The starting design is a 114-residue nanobody directed at a TPR repeat-containing protein from Cyanophyceae.

Target sequence, possibly a single domain of the protein: MKYQTISEMENLIAAFNNCTLPRCKWHHVAHLTVALWYLSQYKEQEAISRLRQGIQQYNAAMGIKTTKDGGYHETMTLFWIQIVHHYLLAAVARNSLLEFANGLIQTYGDKNLPLKYYSRDLLMSWEARSNWIEPDLKPLDI

Starting nanobody: QVQLVESGGGLVQAGGSLRLSCAASGSSYNLFLVGWYRQAPGKQRELVAAIDLDEVTKYADSVKGRFTLSRDNAKNTVYLQMNSLKPEDTAVYYCNVKVADEYWGQGTQVTVSS

Here is the predicted structure of the unmutated complex.
Amino acid sequence: MKYQTISEMENLIAAFNNCTLPRCKWHHVAHLTVALWYLSQYKEQEAISRLRQGIQQYNAAMGIKTTKDGGYHETMTLFWIQIVHHYLLAAVARNSLLEFANGLIQTYGDKNLPLKYYSRDLLMSWEARSNWIEPDLKPLDI
Amino acid sequence: QVQLVESGGGLVQAGGSLRLSCAASGSSYNLFLVGWYRQAPGKQRELVAAIDLDEVTKYADSVKGRFTLSRDNAKNTVYLQMNSLKPEDTAVYYCNVKVADEYWGQGTQVTVSS
Repeated sequence: MKYQTISEMENLIAAFNNCTLPRCKWHHVAHLTVALWYLSQYKEQEAISRLRQGIQQYNAAMGIKTTKDGGYHETMTLFWIQIVHHYLLAAVARNSLLEFANGLIQTYGDKNLPLKYYSRDLLMSWEARSNWIEPDLKPLDI
Repeated sequence: QVQLVESGGGLVQAGGSLRLSCAASGSSYNLFLVGWYRQAPGKQRELVAAIDLDEVTKYADSVKGRFTLSRDNAKNTVYLQMNSLKPEDTAVYYCNVKVADEYWGQGTQVTVSS
């Protein structure tokens, strides 16, 4: 997937923020796009706070319950925010937010990346879903 | 529209120091990524250092330990402190800022004599 215009990104972000983005469009690429936008606007800790609240509000509006197998996941949320934050400096040669987003999608489009750092059992635990847990397989050296 | 004012270049002897400044105006906020690039005669422009909103920095290997990048968000200004300068650091240094698009300064000459 590739954005053609900054307006496509802005429309998706606005729809997420207003809880009007259809659930079928709230896919991994959309998660990366929203995270990138917030990290371009706020320092990491404020971006985390806003995203945590925004995802929970979006999930409530869409009837998405947090369960052992789905819904809001704190460790996964913070994992991807750290990846995107690191990506911004790594991709500093790109010249626009649109190009940052498309490069991010090309590089990190595989939603299974966390499984290189976490065992499945740990990620599926209530502890990881409720709190940030450090990786058990490989340190996140970024 | 964003405007950049670069300063601090000049001629310095090897081993000396210079401090470059890049001040942005016309933007109320959101310089989410600021970088210094350099281009020596006959060479491609290369990244020297970059800094984000959280003040996390990245440096080219050739300048690590000698150059320090910092920012003052209240003034929308970024500083490149260049110590232990070598003749191979001779180049035009350009400030680049990212807001939603990118903007370049006009460049400032740094010349390091032996």

Numbering runs sequentially along each chain and follows no antibody scheme. All complexes here are modeled, and the binding outcomes are predictions drawn from them, not measurements.

All three binder loops meet the target. In CDR1, F32 rests on target S40 and F100, and L33 on target V92 and F100. In CDR2, D52 and D54 hydrogen-bond to target H85, L53 leans on target Y42, and V56 and K58 cover target L89. CDR3 hydrogen-bonds to the target's backbone between V92 and L97. Each round makes replacements in the template, meaning the best design so far.

## Round 1: A50F+D52L

How does A50F+D52L in CDR2 fare?

Predicted binding is far weaker. Binder A50 only grazes target L89 and V92, while D52 bonds to target H85. The variant cannot be placed reliably. Phenylalanine might crowd the site and leucine cannot keep that hydrogen bond, but this pairing does not separate their effects.

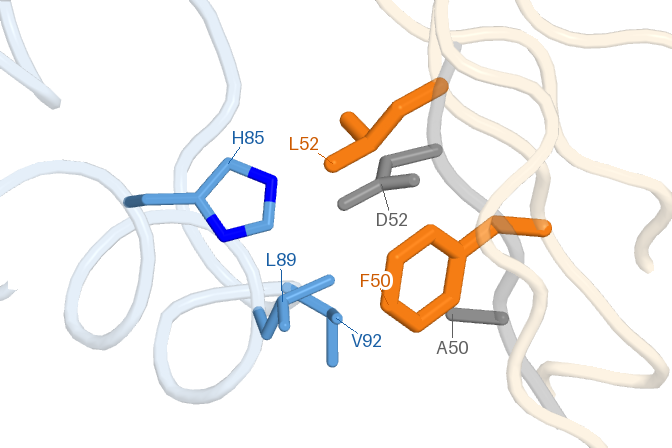
A50F+D52L near target H85, L89 and V92, with old side chains gray, new ones orange and target residues blue. Only one of the repeated predictions is pictured each time, with dashes for its possible hydrogen bonds; only those that persist from model to model count as bonds in the text.

## Round 2: L53P+V56Y

What follows from L53P+V56Y, also in CDR2?

The pair badly underperforms in silico. In the template, L53 lies against target Y42 and V56 against target L89; the variant's contacts are uncertain. Proline restricts the backbone and tyrosine needs more room than valine, so either could disturb the loop.

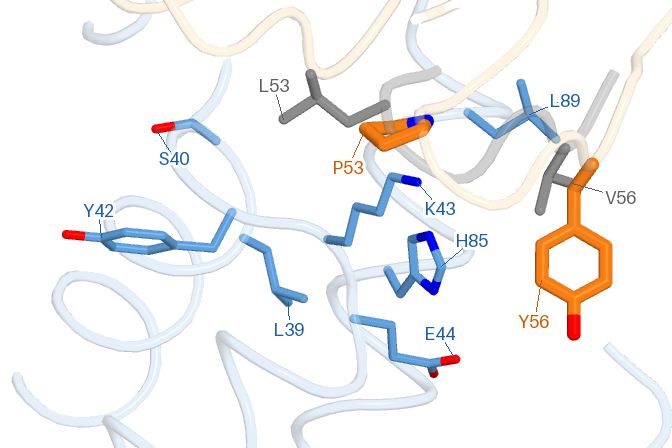
L53P+V56Y with target residues including Y42, H85 and L89.

## Round 3: D54E

Does D54E, which lengthens a CDR2 side chain, matter?

It brings a large predicted loss. Binder D54 nestles against target K43, E44 and H85, hydrogen-bonding to H85 and the E44 backbone. No dependable arrangement emerges with glutamate. Since the charge is unchanged, aspartate's shorter reach probably matters.

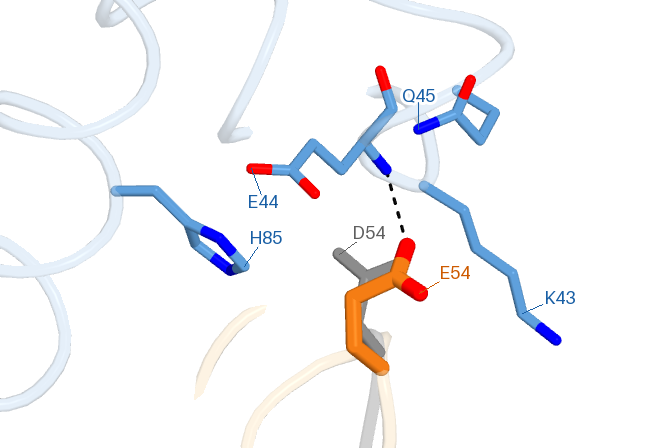
D54E beside target K43, E44, Q45 and H85.

## Round 4: T57I

What does T57I do in CDR2?

It is predicted to diminish binding. Both side chains merely brush target L89, so the more hydrophobic isoleucine finds no new partner. Binder F32 gains contact with target L88, and the contacts leave the loss unexplained.

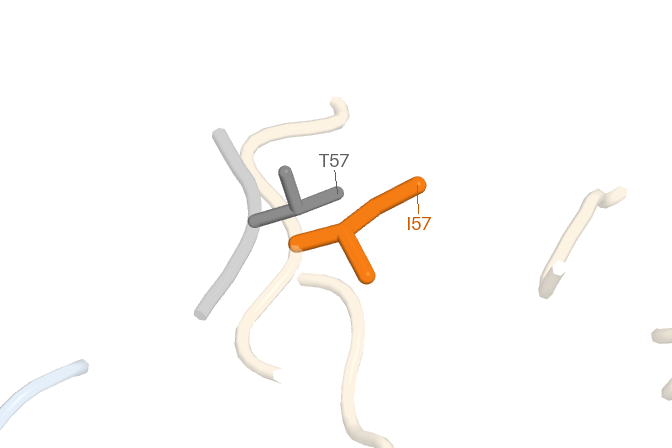
T57I, with no target residue near enough to be drawn.

## Round 5: I51V+D54V

How does the CDR2 pair I51V+D54V compare with the template?

Predicted binding is much weaker, and the variant's position is unresolved. Binder I51 has no consistent target contact, whereas valine at 54 cannot supply aspartate's hydrogen bonds to target H85 and E44. That makes D54V the likelier cause, though I51V could alter the loop's support.

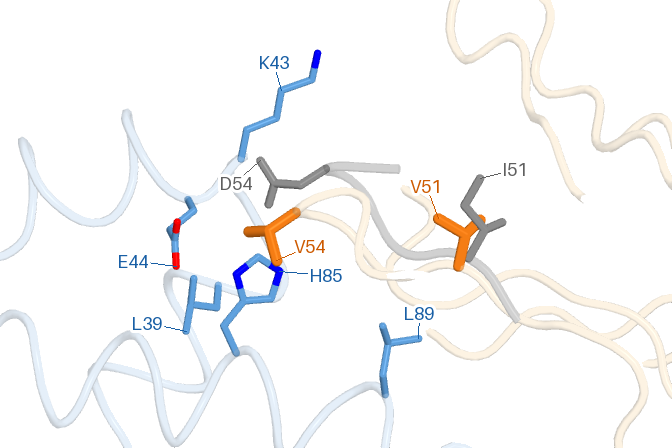
I51V+D54V laid onto the earlier design's pose, near target L39, K43, E44, H85 and L89.

## Round 6: A100I

What is the effect of A100I in CDR3?

It outperforms the starting design in silico and becomes the template. Binder A100 offers a backbone hydrogen bond to target L97. Isoleucine keeps it and also reaches target I6 and W37, plausibly covering a hydrophobic patch that alanine is too small to reach. Elsewhere, binder F32 meets target L88, binder K58 bonds to the backbone of target L89, and binder K98 settles against target V92.

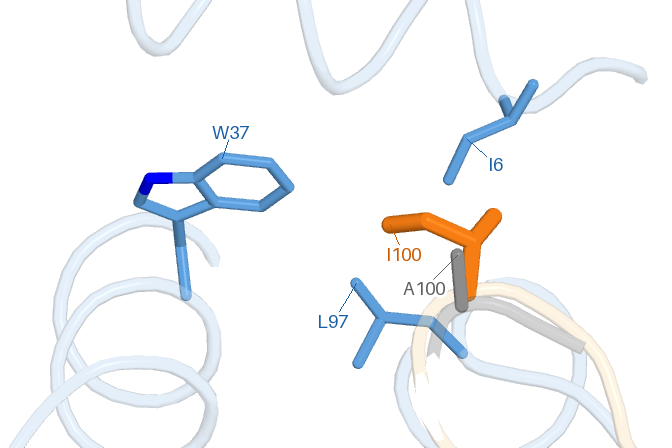
A100I with target I6, W37 and L97.

## Round 7: L33W

How does the template respond to L33W in CDR1?

The result is a large predicted loss. Binder L33 sits among target L89, V92 and F100, all nonpolar. Tryptophan is hydrophobic too, but yields no trustworthy complex, which suggests that its broad rings exceed the available space.

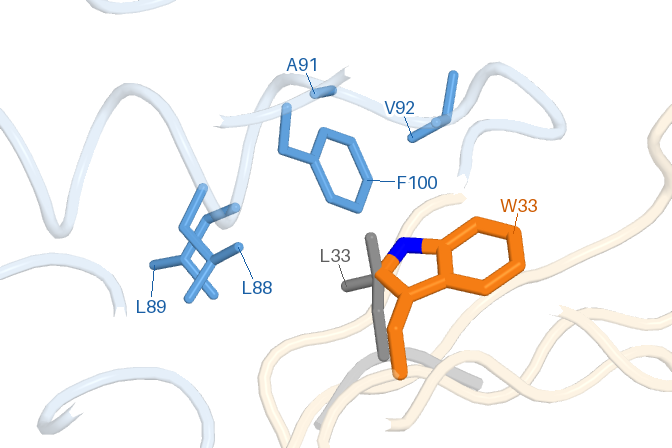
L33W among target L88, L89, A91, V92 and F100.

## Round 8: D101E+E102S

What comes of D101E+E102S in CDR3?

The pair is predicted to boost binding and joins A100I in the template. Binder residue 101 only skims target N95 and S96, before and after. Binder S102 retains glutamate's close contact and backbone pairing with target N95 and adds a hydrogen bond to that residue's backbone, although binder K58 loses its bond to target L89. Serine's short hydroxyl may explain the gain, but neither replacement is tested alone.

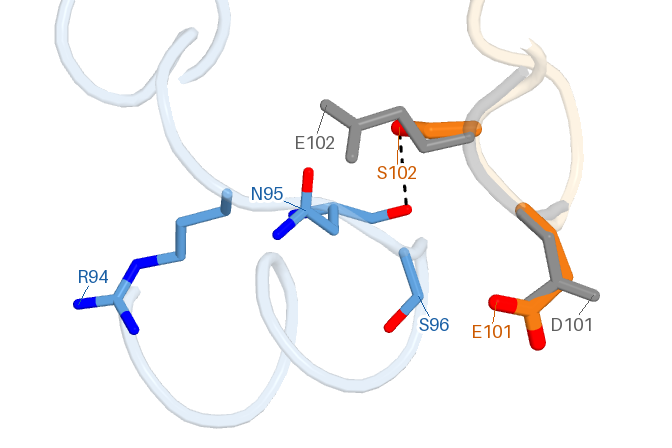
D101E+E102S alongside target R94, N95 and S96.

## Round 9: L33D+S102D

Where does L33D+S102D, spanning CDR1 and CDR3, lead?

Predicted binding falls steeply, and the new contacts cannot be established. Aspartate at binder position 33 would put a charge where leucine meets nonpolar target V92 and F100. At binder position 102 it removes the hydroxyl that apparently bonds to the backbone of target N95. Either could be costly.

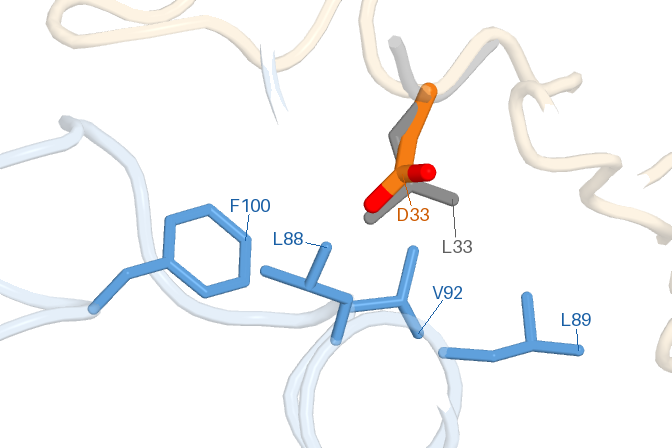
L33D laid onto the earlier design's pose, near target L88, L89, V92 and F100.

## Round 10: K98R

Does K98R in CDR3 change the prediction?

It underperforms by a wide margin in silico. Binder K98 hydrogen-bonds to the backbone of target V92 and R94 while lying against V92 and F100. Arginine preserves the charge but gives no well-defined complex. Its wider, flat tip may not fit where lysine's compact amine does.

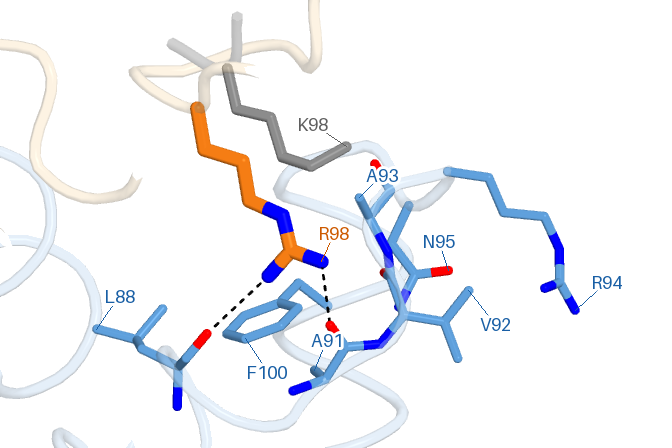
K98R with target residues including V92, R94 and F100.

## Round 11: S102K

What happens with S102K in the same loop?

It is predicted to diminish binding sharply. Binder S102 bonds to the backbone of target N95, while the lysine variant has no reliable placement. Losing the hydroxyl seems an incomplete explanation, because the starting glutamate also pairs with N95. A long, positive side chain near target R94 may be unfavorable.

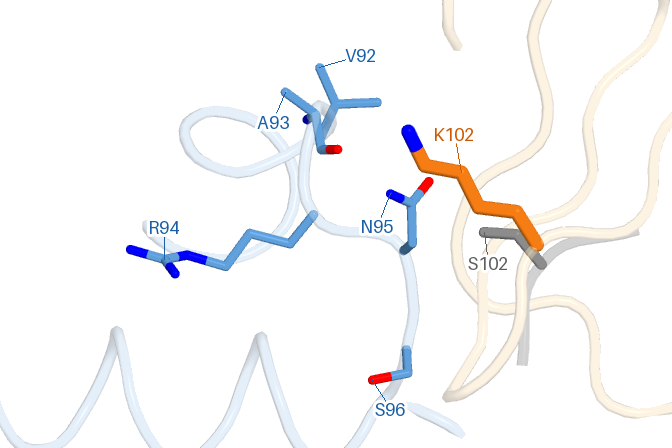
S102K laid onto the earlier design's pose, beside target V92 through S96.

## Round 12: L53G

How does L53G in CDR2 perform?

Predicted binding is far weaker, with no clear docking position. Glycine removes the side chain that rests on target Y42 and makes the backbone more flexible. Together with the earlier proline variant, this suggests that leucine provides both contact and a suitable loop shape.

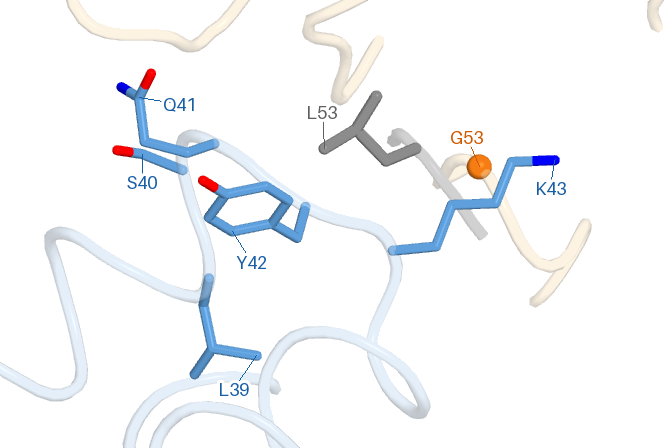
L53G near target L39, S40, Q41, Y42 and K43.

## Round 13: V56L+I100A

What does V56L+I100A, across CDR2 and CDR3, produce?

It produces a predicted loss. Binder V56 sits against target L89, whereas leucine only grazes target H85 and L89. Binder A100 keeps the backbone bond to target L97 but gives up isoleucine's nonpolar contacts with I6, W37 and L97. Binder K98 also stops resting on target V92. The result agrees with round 6, though V56L may contribute.

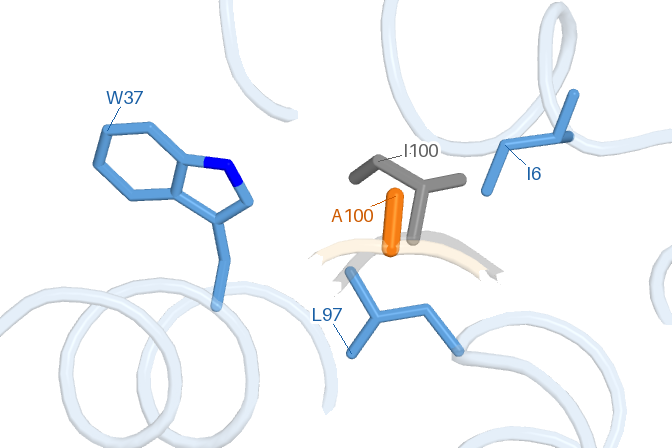
I100A with target I6, W37 and L97.

## Round 14: N30P+D52L

How does N30P+D52L, across CDR1 and CDR2, fare?

It brings a large predicted gain and becomes the template. Binder P30 lies against target Q41, which asparagine hardly reaches. Binder L52 trades aspartate's hydrogen bond to target H85 for close contact with H85, L88 and L89, a largely nonpolar helical surface that should suit leucine. Binder Y29 now meets target W37 and binder V56 meets target H85, although binder D54 sits near the like charge of target E44.

D52L also appears in round 1, so that loss probably reflects A50F or the different surrounding sequence. Here the credit cannot be divided between the replacements.

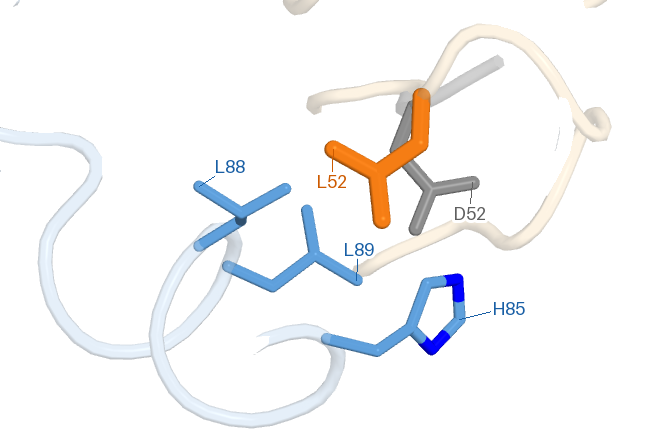
D52L beside target H85, L88 and L89.

## Round 15: D54E+K58R

What results from D54E+K58R in CDR2?

The pair greatly underperforms the template in silico. Binder E54 forms a salt bridge with target K43 but loses aspartate's contact and hydrogen bond with target H85. Binder K58 lies on target L89 and bonds to its backbone, whereas arginine only brushes L89, A90 and V92.

Binder L52 and V56 also lose target H85, and binder K98 loses its bond to target V92. New contacts from binder L53 to target S40 and binder K98 to target N95 apparently do not compensate. As in round 3, geometry seems to matter beyond charge.

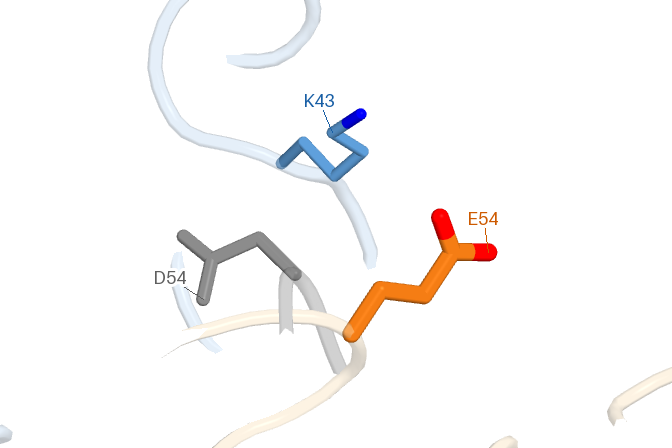
D54E near target K43, with the old binder laid onto the new pose.

## The resulting design

The best design comes from round 14 and carries N30P+D52L+A100I+D101E+E102S. Its predicted binding is far stronger than the starting design's, and its interface is modeled with confidence.

Final sequence: QVQLVESGGGLVQAGGSLRLSCAASGSSYPLFLVGWYRQAPGKQRELVAAILLDEVTKYADSVKGRFTLSRDNAKNTVYLQMNSLKPEDTAVYYCNVKVIESYWGQGTQVTVSS

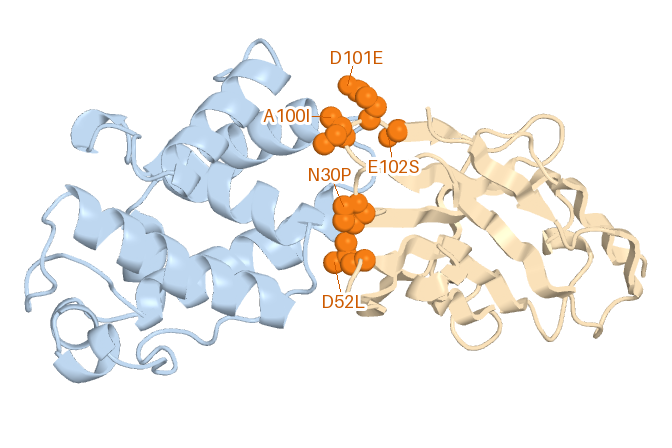
The whole final complex, with the target pale blue, the binder pale orange and side chains that differ from the start as orange spheres.

## What this target wants

The predictions favor medium-sized hydrophobic side chains on the binder: L33 against target V92 and F100, L52 against target H85, L88 and L89, L53 against target Y42, and I100 against target I6 and W37. The support for L52 comes jointly with P30, which meets target Q41.

They also favor precisely sized polar groups: binder D54 for target H85, binder K98 for the backbone of target V92 and R94, and binder S102, introduced with E101, for the backbone of target N95.

In the binder, the predictions argue against tryptophan at 33, glycine at 53, isoleucine at 57 and lysine at 102. Even the charge-preserving replacements D54E and K98R bring large predicted losses.